# Mutations in a minibinder against the Carboxydocella UPF0102 protein

The target is the UPF0102 protein SAMN02745885_00201 from Carboxydocella.

Target sequence: MKKKELGNLGEEIAAQYLAQQGYKIIARNLKLKKGEVDILCKDSENNLVLVEVKTCSKFSPVPAIENITRVKKNRLRRLWQELTSIYNCDNGYIMAIAIYYEGHETNIMAYILD

Starting binder: MSKKLEKLLKETADYIIANGIKGRFFLYYLKADGTVTSYSFDASDLTPEEIREEFDKFLELVDQ

Structure prediction before any mutation:
């Protein structure tokens, strides 16, 4: 599977997982001035949630969560600032979702960034 | 898939501990036969050994 196809599959898996957990998807691949948001959603308490998704290759020696944390937190915080300005809302959080997909089996690790 | 998952979980736990990552983790595993295992824990007040125990518990749930 090509890298682009694996990333698209991972984002779809993350969106389906979020929907199953009661999140309401607002936008996917949302382009902002400071960058792109993989998934924007709201939780059951109407909090705004910025979601970063990383899909790990089955041949990668680096854990999926390490790949997410290698993304600069300052970039994510700047995207969050832009989002709260646009939506006039400061209630919410940033979620990181790491996906490992192999042989029709899926491991999802999600965590809330501080 | 058990050995690969075990290695991934151990590496993830080691990374979390080494980098002091805290907060709530959500772990989810979908098997090829459609079986789903879901687990969550808050790492904020756990020792490194307790964090490893949480990942081991998830692995045990998947293997059952």
């Amino acid at each position: 599977m090509k890298k682009k196809e694996l990333g698209n599959l991972g984002e779809e898996i993350a969106a389906q997982y979020l929907a199953q957990q009661g999140y309401k998807i607002i936008a996917r691949n949302l382009k902002l001035k400071k960058g792109e948001v993989d998934i924007l959603c709201k939780d059951s308490e109407n909090n705004l949630v910025l979601v970063e998704v990383k899909t790990c290759s089955k041949f990668s020696p680096v854990p999926a969560i390490e790949n997410i944390t290698r993304v600069k937190k300052n970039r994510l915080r700047r995207l969050w600032q832009e989002l709260t300005s646009i939506y006039n809302c400061d209630n919410g959080y940033i979620m990181a979702i790491a996906i490992y997909y192999e042989g029709h089996e899926t491991n999802i690790m999600a965590y809330i960034l501080d | 898939m058990s050995k690969k998952l075990e290695k991934l979980l151990k590496e993830t736990a080691d990374y979390i501990i080494a980098n002091g990552i805290k907060g709530r983790f959500f772990l989810y595993y979908l098997k090829a036969d459609g079986t789903v295992t879901s687990y969550s824990f808050d790492a904020s007040d756990l020792t490194p050994e307790e964090i490893r125990e949480e990942f081991d518990k998830f692995l045990e749930l998947v293997d059952q």

All structures and binding outcomes described here are computational predictions, and none has been measured experimentally.

## T12Q+Y29F

In the starting binder, the first template, helical Thr12 rests against target Ile65 and Met109. Binder Tyr29, on the first strand, lies along target Glu105, Thr106 and Asn107 and hydrogen-bonds to Glu105.

Predicted affinity rises sharply, and this variant becomes the template. Gln12 keeps the Met109 contact and hydrogen-bonds to target Asn107, while Phe29 keeps the tyrosine's packing without its hydrogen bond. Glutamine's longer reach may explain the gain, although neither mutation is tested alone.

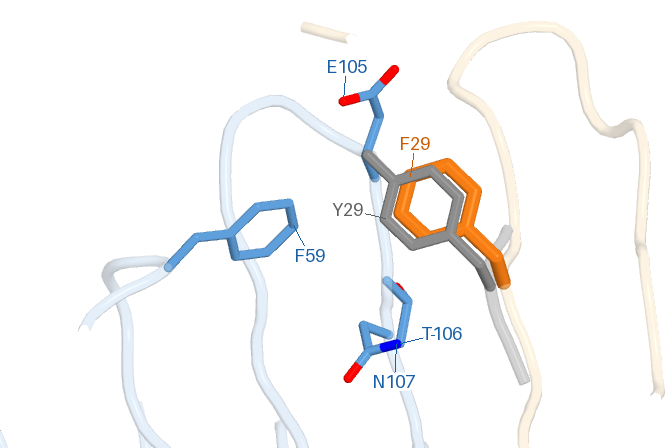
Y29F, with the old side chain gray, the new one orange, and target Phe59, Glu105, Thr106 and Asn107 blue. Here and below, any dashes link polar atoms that lie close in one sampled model; some don't hold up in repeat predictions, and the text doesn't count them.

## Q12M+F58T

Binder Gln12 engages target Asn107 and Met109, whereas Phe58, in the binder's second helix, only grazes Asn107. Predicted binding is much weaker with these mutations, and the template stays. No reliable pose emerges. Methionine cannot reproduce the amide's hydrogen bond, and losing a large ring at position 58 may loosen the binder's fold.

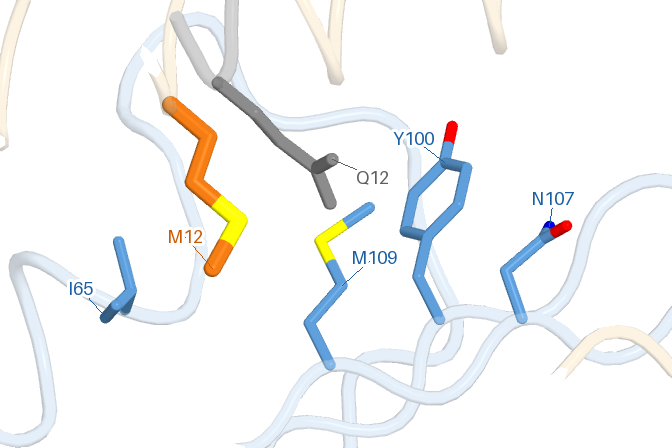
Q12M beside target Ile65, Tyr100, Asn107 and Met109.

## F29I+F55L

Binder Phe29 covers target Glu105 through Asn107, and binder Phe55 has marginal contact with target Met109. Replacing both rings is predicted to destabilize the complex severely, so neither mutation is kept. The variant cannot be placed with confidence; smaller, branched side chains may fill the space of these flat rings poorly.

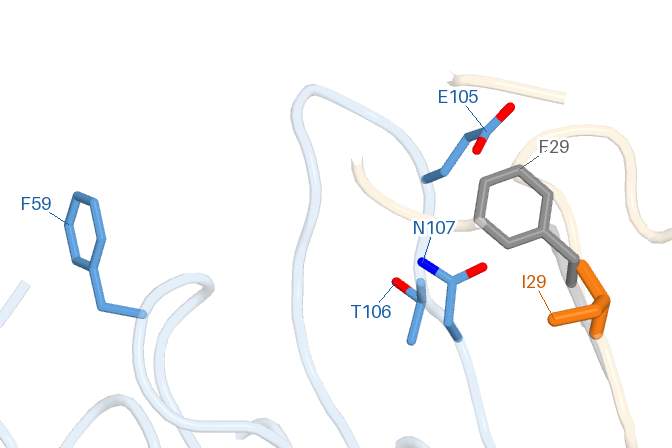
F29I with target Phe59, Glu105, Thr106 and Asn107.

## E11R+Y28K

Binder Glu11 brushes target Ser60 and Val62. Binder Tyr28 lies against target Tyr17 and Ile108, hydrogen-bonds to Gln20 and pairs with the Ile108 backbone.

The predicted effect is strongly negative, leaving the template unchanged. Lys28 nevertheless keeps the tyrosine's partners, and Arg11 hydrogen-bonds to the backbone of target Pro61. Although binder Tyr15 loses target Val62, the contacts do not explain so large a decline.

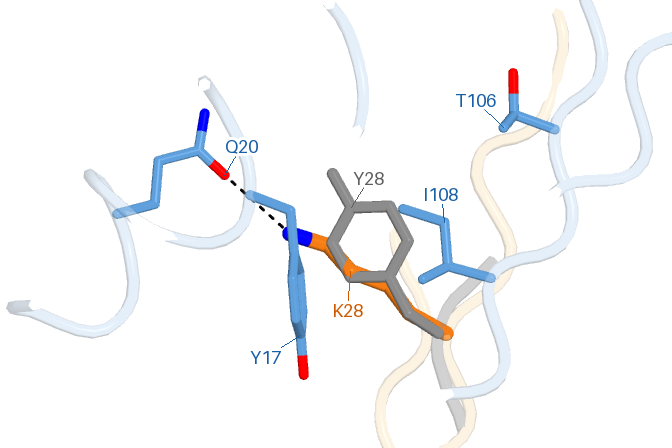
Y28K among target Tyr17, Gln20, Thr106 and Ile108.

## M1F+F25Y+F58P

In the binder, Met1 touches target Glu105, Phe25 sits against target Met109 and Tyr111, and Phe58 skims target Asn107. Predicted affinity falls steeply, and the variant is discarded. Its pose is uncertain. Proline plausibly disrupts the second helix, though the new hydroxyl at position 25 or ring at position 1 could also contribute.

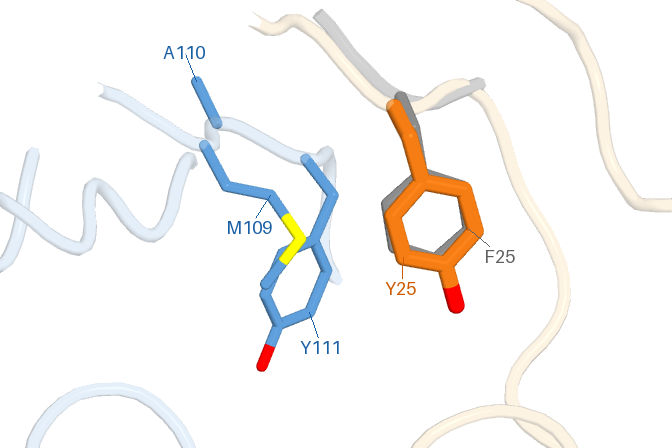
F25Y, superimposed on the template's pose, with target Met109, Ala110 and Tyr111.

## F25Y+L30F+K31R

Along the binder's first strand, Phe25 contacts target Met109 and Tyr111, Leu30 pairs with the backbone of target Thr106, and Lys31 lightly meets target His104 and Glu105. The mutations are predicted to impair binding greatly and are dropped. The complex has no dependable geometry. Both variants carrying F25Y fare badly, suggesting that its hydroxyl is poorly accommodated, but each includes other mutations.

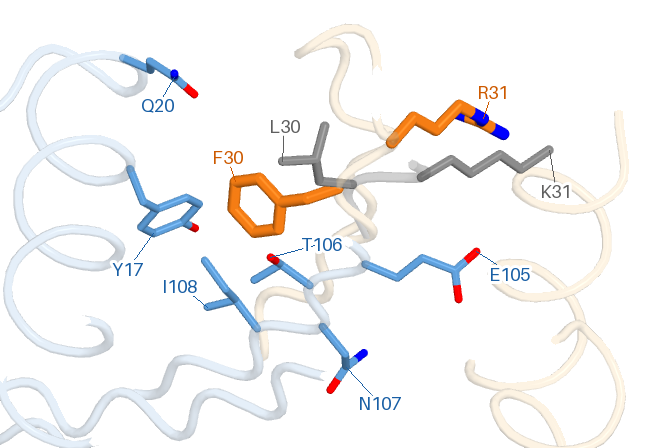
L30F+K31R, overlaid on the template's pose, with target Tyr17, Gln20 and Glu105 through Ile108.

## I16L+L27A+A32I

Binder Ile16 and Leu27 both lean on target Met109, while binder Ala32 just reaches target Gly103, His104 and Glu105. Predicted binding is far weaker, and the template stands. No convincing pose is found. Truncating Leu27 probably removes nonpolar support for the methionine, although its share of the loss is unknown.

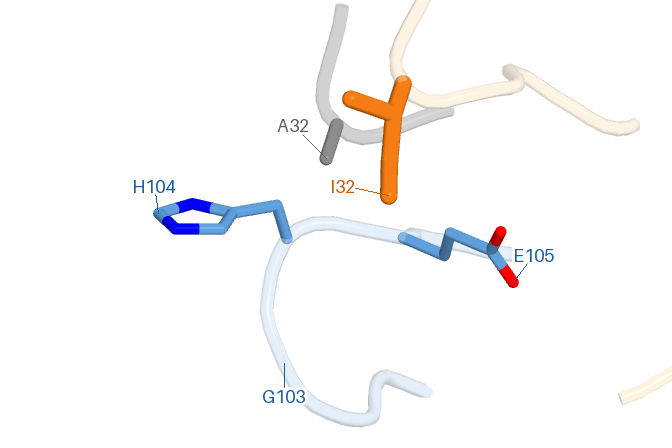
A32I near target Gly103, His104 and Glu105.

## M1F+L30Y

Binder Met1 lies against target Glu105, and binder Leu30 shares a backbone hydrogen bond with target Thr106. Making both aromatic is predicted to destabilize the complex markedly, and neither mutation is retained. The binder's placement is unresolved. A ring at position 30 might disturb strand pairing, consistent with the L30F variant, but M1F has also appeared in a poor variant.

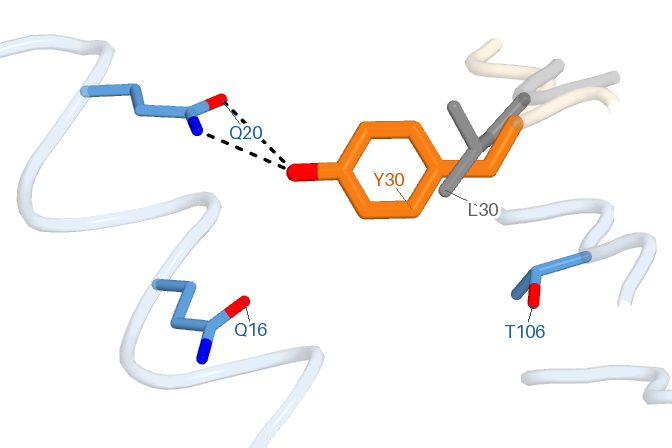
L30Y beside target Gln16, Gln20 and Thr106.

## E11A+Y28A+A32K

Binder Glu11 makes only glancing contact with target Ser60 and Val62, as does binder Ala32 with target Gly103 through Glu105. Binder Tyr28 engages target Tyr17, Gln20 and Ile108.

The combination is predicted to improve binding and becomes the template. Ala11 settles against target Pro61, Lys32 lies along target His104 and Glu105, and binder Leu5 gains target Phe59. Ala28 gives up the Gln20 hydrogen bond but keeps its packing partners and backbone pairing. The tyrosine ring thus seems dispensable, and a small nonpolar residue at position 11 may suit the proline.

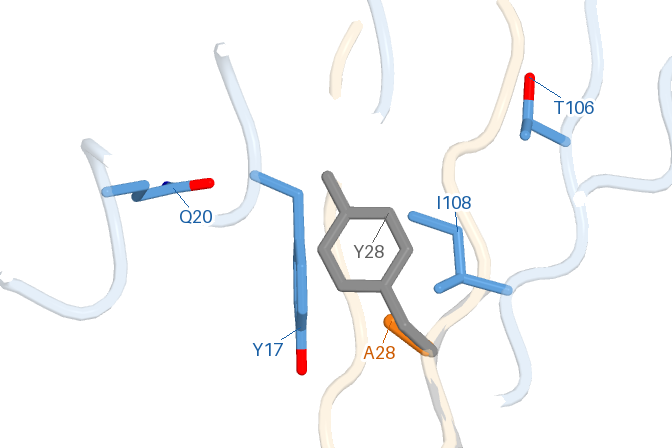
Y28A with target Tyr17, Gln20, Thr106 and Ile108.

## Y15E+F29R

Binder Tyr15 rests on a target helix at Ile65, Glu66 and Thr69. Binder Phe29 contacts target Phe59 and Glu105 through Asn107.

Predicted affinity falls substantially, so the template is retained. Glu15 has no stable target contact, and Arg29 forms a salt bridge with target Glu105 but loses the ring's packing. An exposed ion pair may be poor compensation for that packing, and target Glu66 may repel the new glutamate.

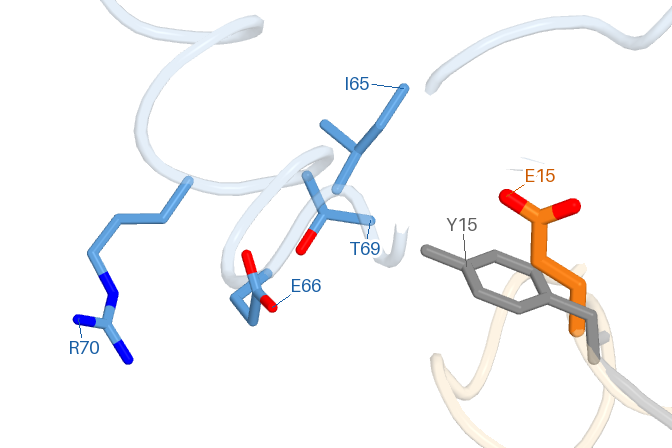
Y15E facing target Ile65, Glu66, Thr69 and Arg70.

## L5I+A28M+K32Y

Binder Leu5 touches target Phe59 and Asn107, Ala28 meets target Tyr17 and Ile108, and Lys32 borders target His104 and Glu105.

The predicted effect is heavily negative, and the variant is set aside. Ile5 loses steady contact, and Met28 no longer touches Tyr17. Met28 and Tyr32 add backbone hydrogen bonds to target Asn107 and Glu105, respectively, but the lost packing appears to outweigh them.

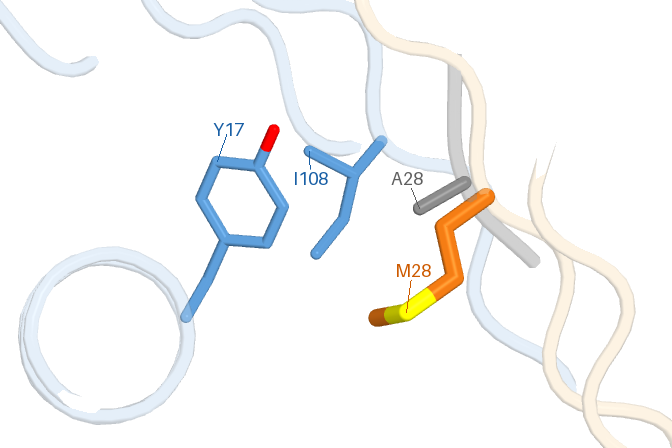
A28M next to target Tyr17 and Ile108.

## M1T+L27W+L30Q

Binder Met1 contacts target Phe59 and Glu105, Leu27 adjoins target Met109, and Leu30 both packs and pairs with target Thr106.

Predicted binding is much weaker, and the template is unchanged. Thr1 disengages, and Gln30 keeps only its backbone bond. Trp27 still reaches Met109, but binder Phe25 no longer does. The bulky indole may displace its neighbor, while the two polar replacements give up packing.

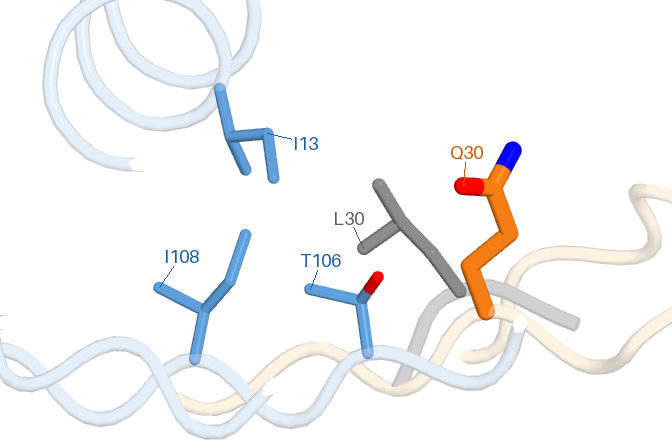
L30Q with target Ile13, Thr106 and Ile108.

## L8V+V36A

Binder Leu8 nestles among target Phe59, Tyr100 and Asn107, while Val36, on the binder's second strand, grazes target Gln20. Shortening both is predicted to impair binding, and neither mutation is adopted. Val8 loses Asn107, Ala36 has no lasting contact, and binder Leu5 leaves Phe59. Leucine's extra length probably helps fill this aromatic patch.

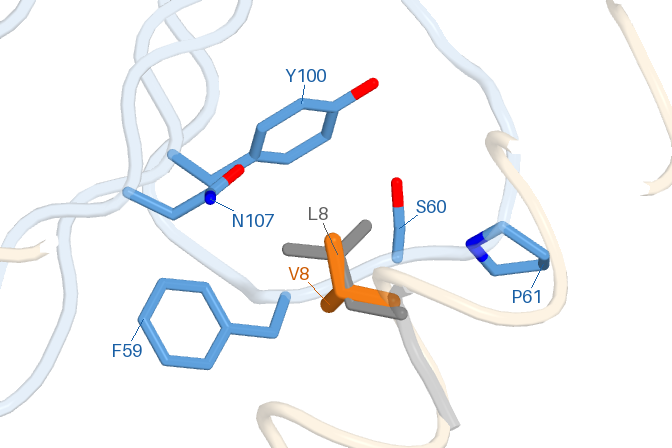
L8V among target Phe59, Ser60, Pro61, Tyr100 and Asn107.

## A11I+K31F

Binder Ala11 sits against target Pro61, and binder Lys31 scarcely reaches target His104 and Glu105. Predicted affinity falls, so the template stays. Ile11 contacts target Pro63 instead of Pro61, while Phe31 remains peripheral. Position 11 may prefer a small side chain, which would also fit the E11R variant.

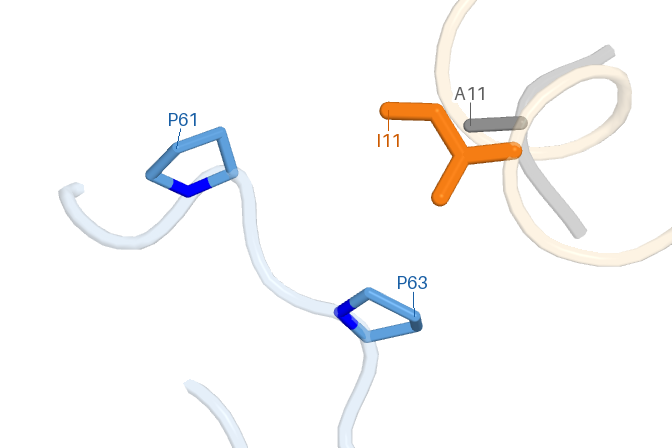
A11I beside target Pro61 and Pro63.

## L27E+F29I

Binder Leu27 touches target Met109, and binder Phe29 spans target Phe59 and Glu105 through Asn107. The pair is predicted to destabilize the complex and is not carried forward. Glu27 retains Met109 and hydrogen-bonds to Asn107, but Ile29 loses Phe59 and Thr106. Reduced coverage at position 29 and the cost of partly burying a carboxylate are both plausible causes.

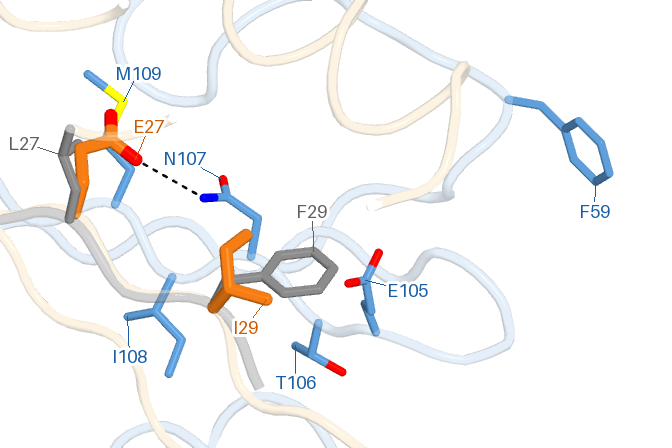
L27E+F29I with target Phe59 and Glu105 through Met109.

## F25W+F26K+F29V

Binder Phe25 meets target Met109 and Tyr111, Phe26 packs and pairs with target Ala110, and Phe29 covers target Phe59 and Glu105 through Asn107. The predicted effect is severely negative, and the template remains. Without a trustworthy pose the cause is unclear, though the result matches the decline in every other variant that replaces Phe29.

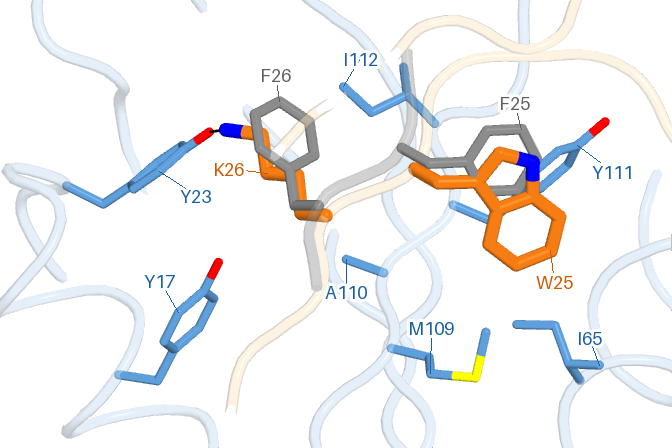
F25W+F26K near target Tyr17, Tyr23, Ile65 and Met109 through Ile112.

## I21M+F26L+S38N

Binder Ile21, in a loop, leans on target Tyr111, and binder Phe26 engages target Ala110. Ser38, on the binder's second strand, lightly brushes target Tyr17 and Gln21.

Predicted binding is stronger, making this variant the template. Met21 and Leu26 preserve the earlier contacts, Asn38 hydrogen-bonds to target Gln21, and binder Arg24 gains a backbone bond with target Ile112. The amide's added reach and the extended strand pairing may both help, but no single mutation can be credited.

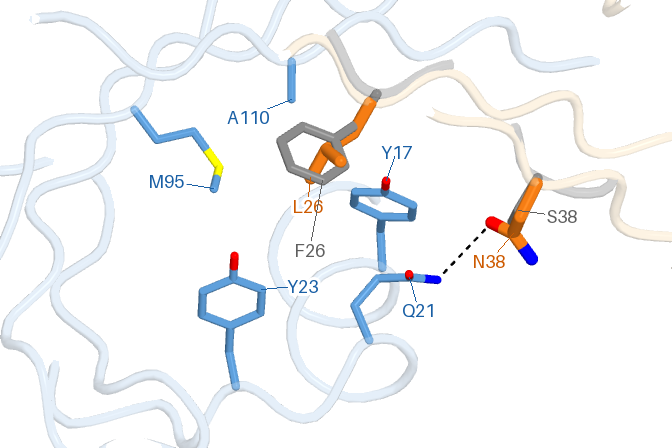
F26L+S38N with target Tyr17, Gln21, Tyr23, Met95 and Ala110.

## Y15A+V36W+S44K

Binder Tyr15 lies across target Pro63, Ile65 and Glu66. Binder Val36 only skims target Gln20, and binder Ser44 has no persistent target contact.

Predicted affinity is essentially unchanged, and the template is kept. Ala15 retains only a faint contact with Glu66, which now hydrogen-bonds to binder Asn19. Trp36 spreads over target Gln16, Tyr17, Gln20 and Ile108, while Lys44 remains unengaged. New tryptophan packing may offset the loss of the tyrosine.

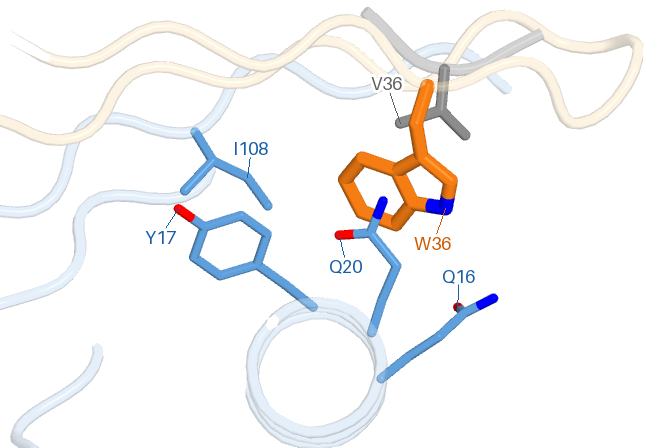
V36W against target Gln16, Tyr17, Gln20 and Ile108.

## The final design and what the predictions favor

The best design combines T12Q+Y29F, E11A+Y28A+A32K and I21M+F26L+S38N. Its interface is confidently modelled, and its predicted binding is far stronger than that of the starting binder.

Final binder: MSKKLEKLLKAQADYIIANGMKGRFLLAFLKKDGTVTNYSFDASDLTPEEIREEFDKFLELVDQ

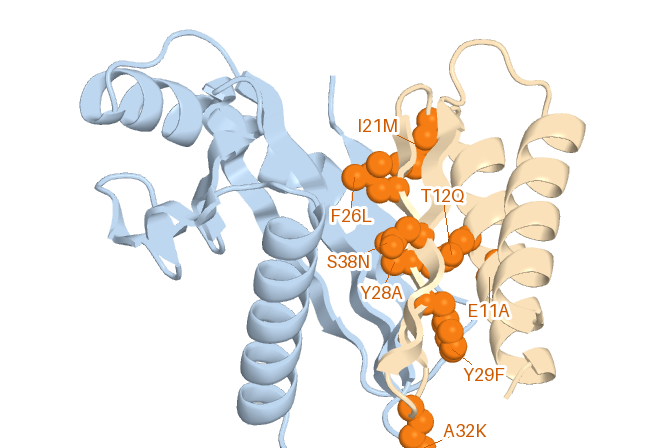
The final complex, with the target pale blue, the binder pale orange and side chains that differ from the start as orange spheres.

The predictions favor a binder strand that pairs with the target's strand, joining binder positions 24, 26, 28 and 30 to the backbones of target Ile112, Ala110, Ile108 and Thr106. Side-chain preferences are inferences, since all mutations come in combination. Leucine at 26 and 30 and alanine at 28 suffice. Between them, binder Phe25 and Leu27 give target Met109 nonpolar neighbors, and binder Phe29 covers target Phe59 and Glu105 through Asn107.

On the binder's first helix, the predictions favor leucines at 5 and 8, a small residue at 11, and glutamine at 12 to bond with target Asn107. Binder Asn38 offers a similar amide to target Gln21. Binder Tyr15 adds packing, but appears replaceable in a variant that carries Trp36.

The predictions disfavor variants with aliphatic or charged replacements for Phe29, larger rings at 25, aromatic residues at 30, or a much smaller, bulkier or charged residue at 27, as well as those that remove the second helix's Phe55 or Phe58. An added hydrogen bond or salt bridge is generally not expected to repay the loss of this central packing.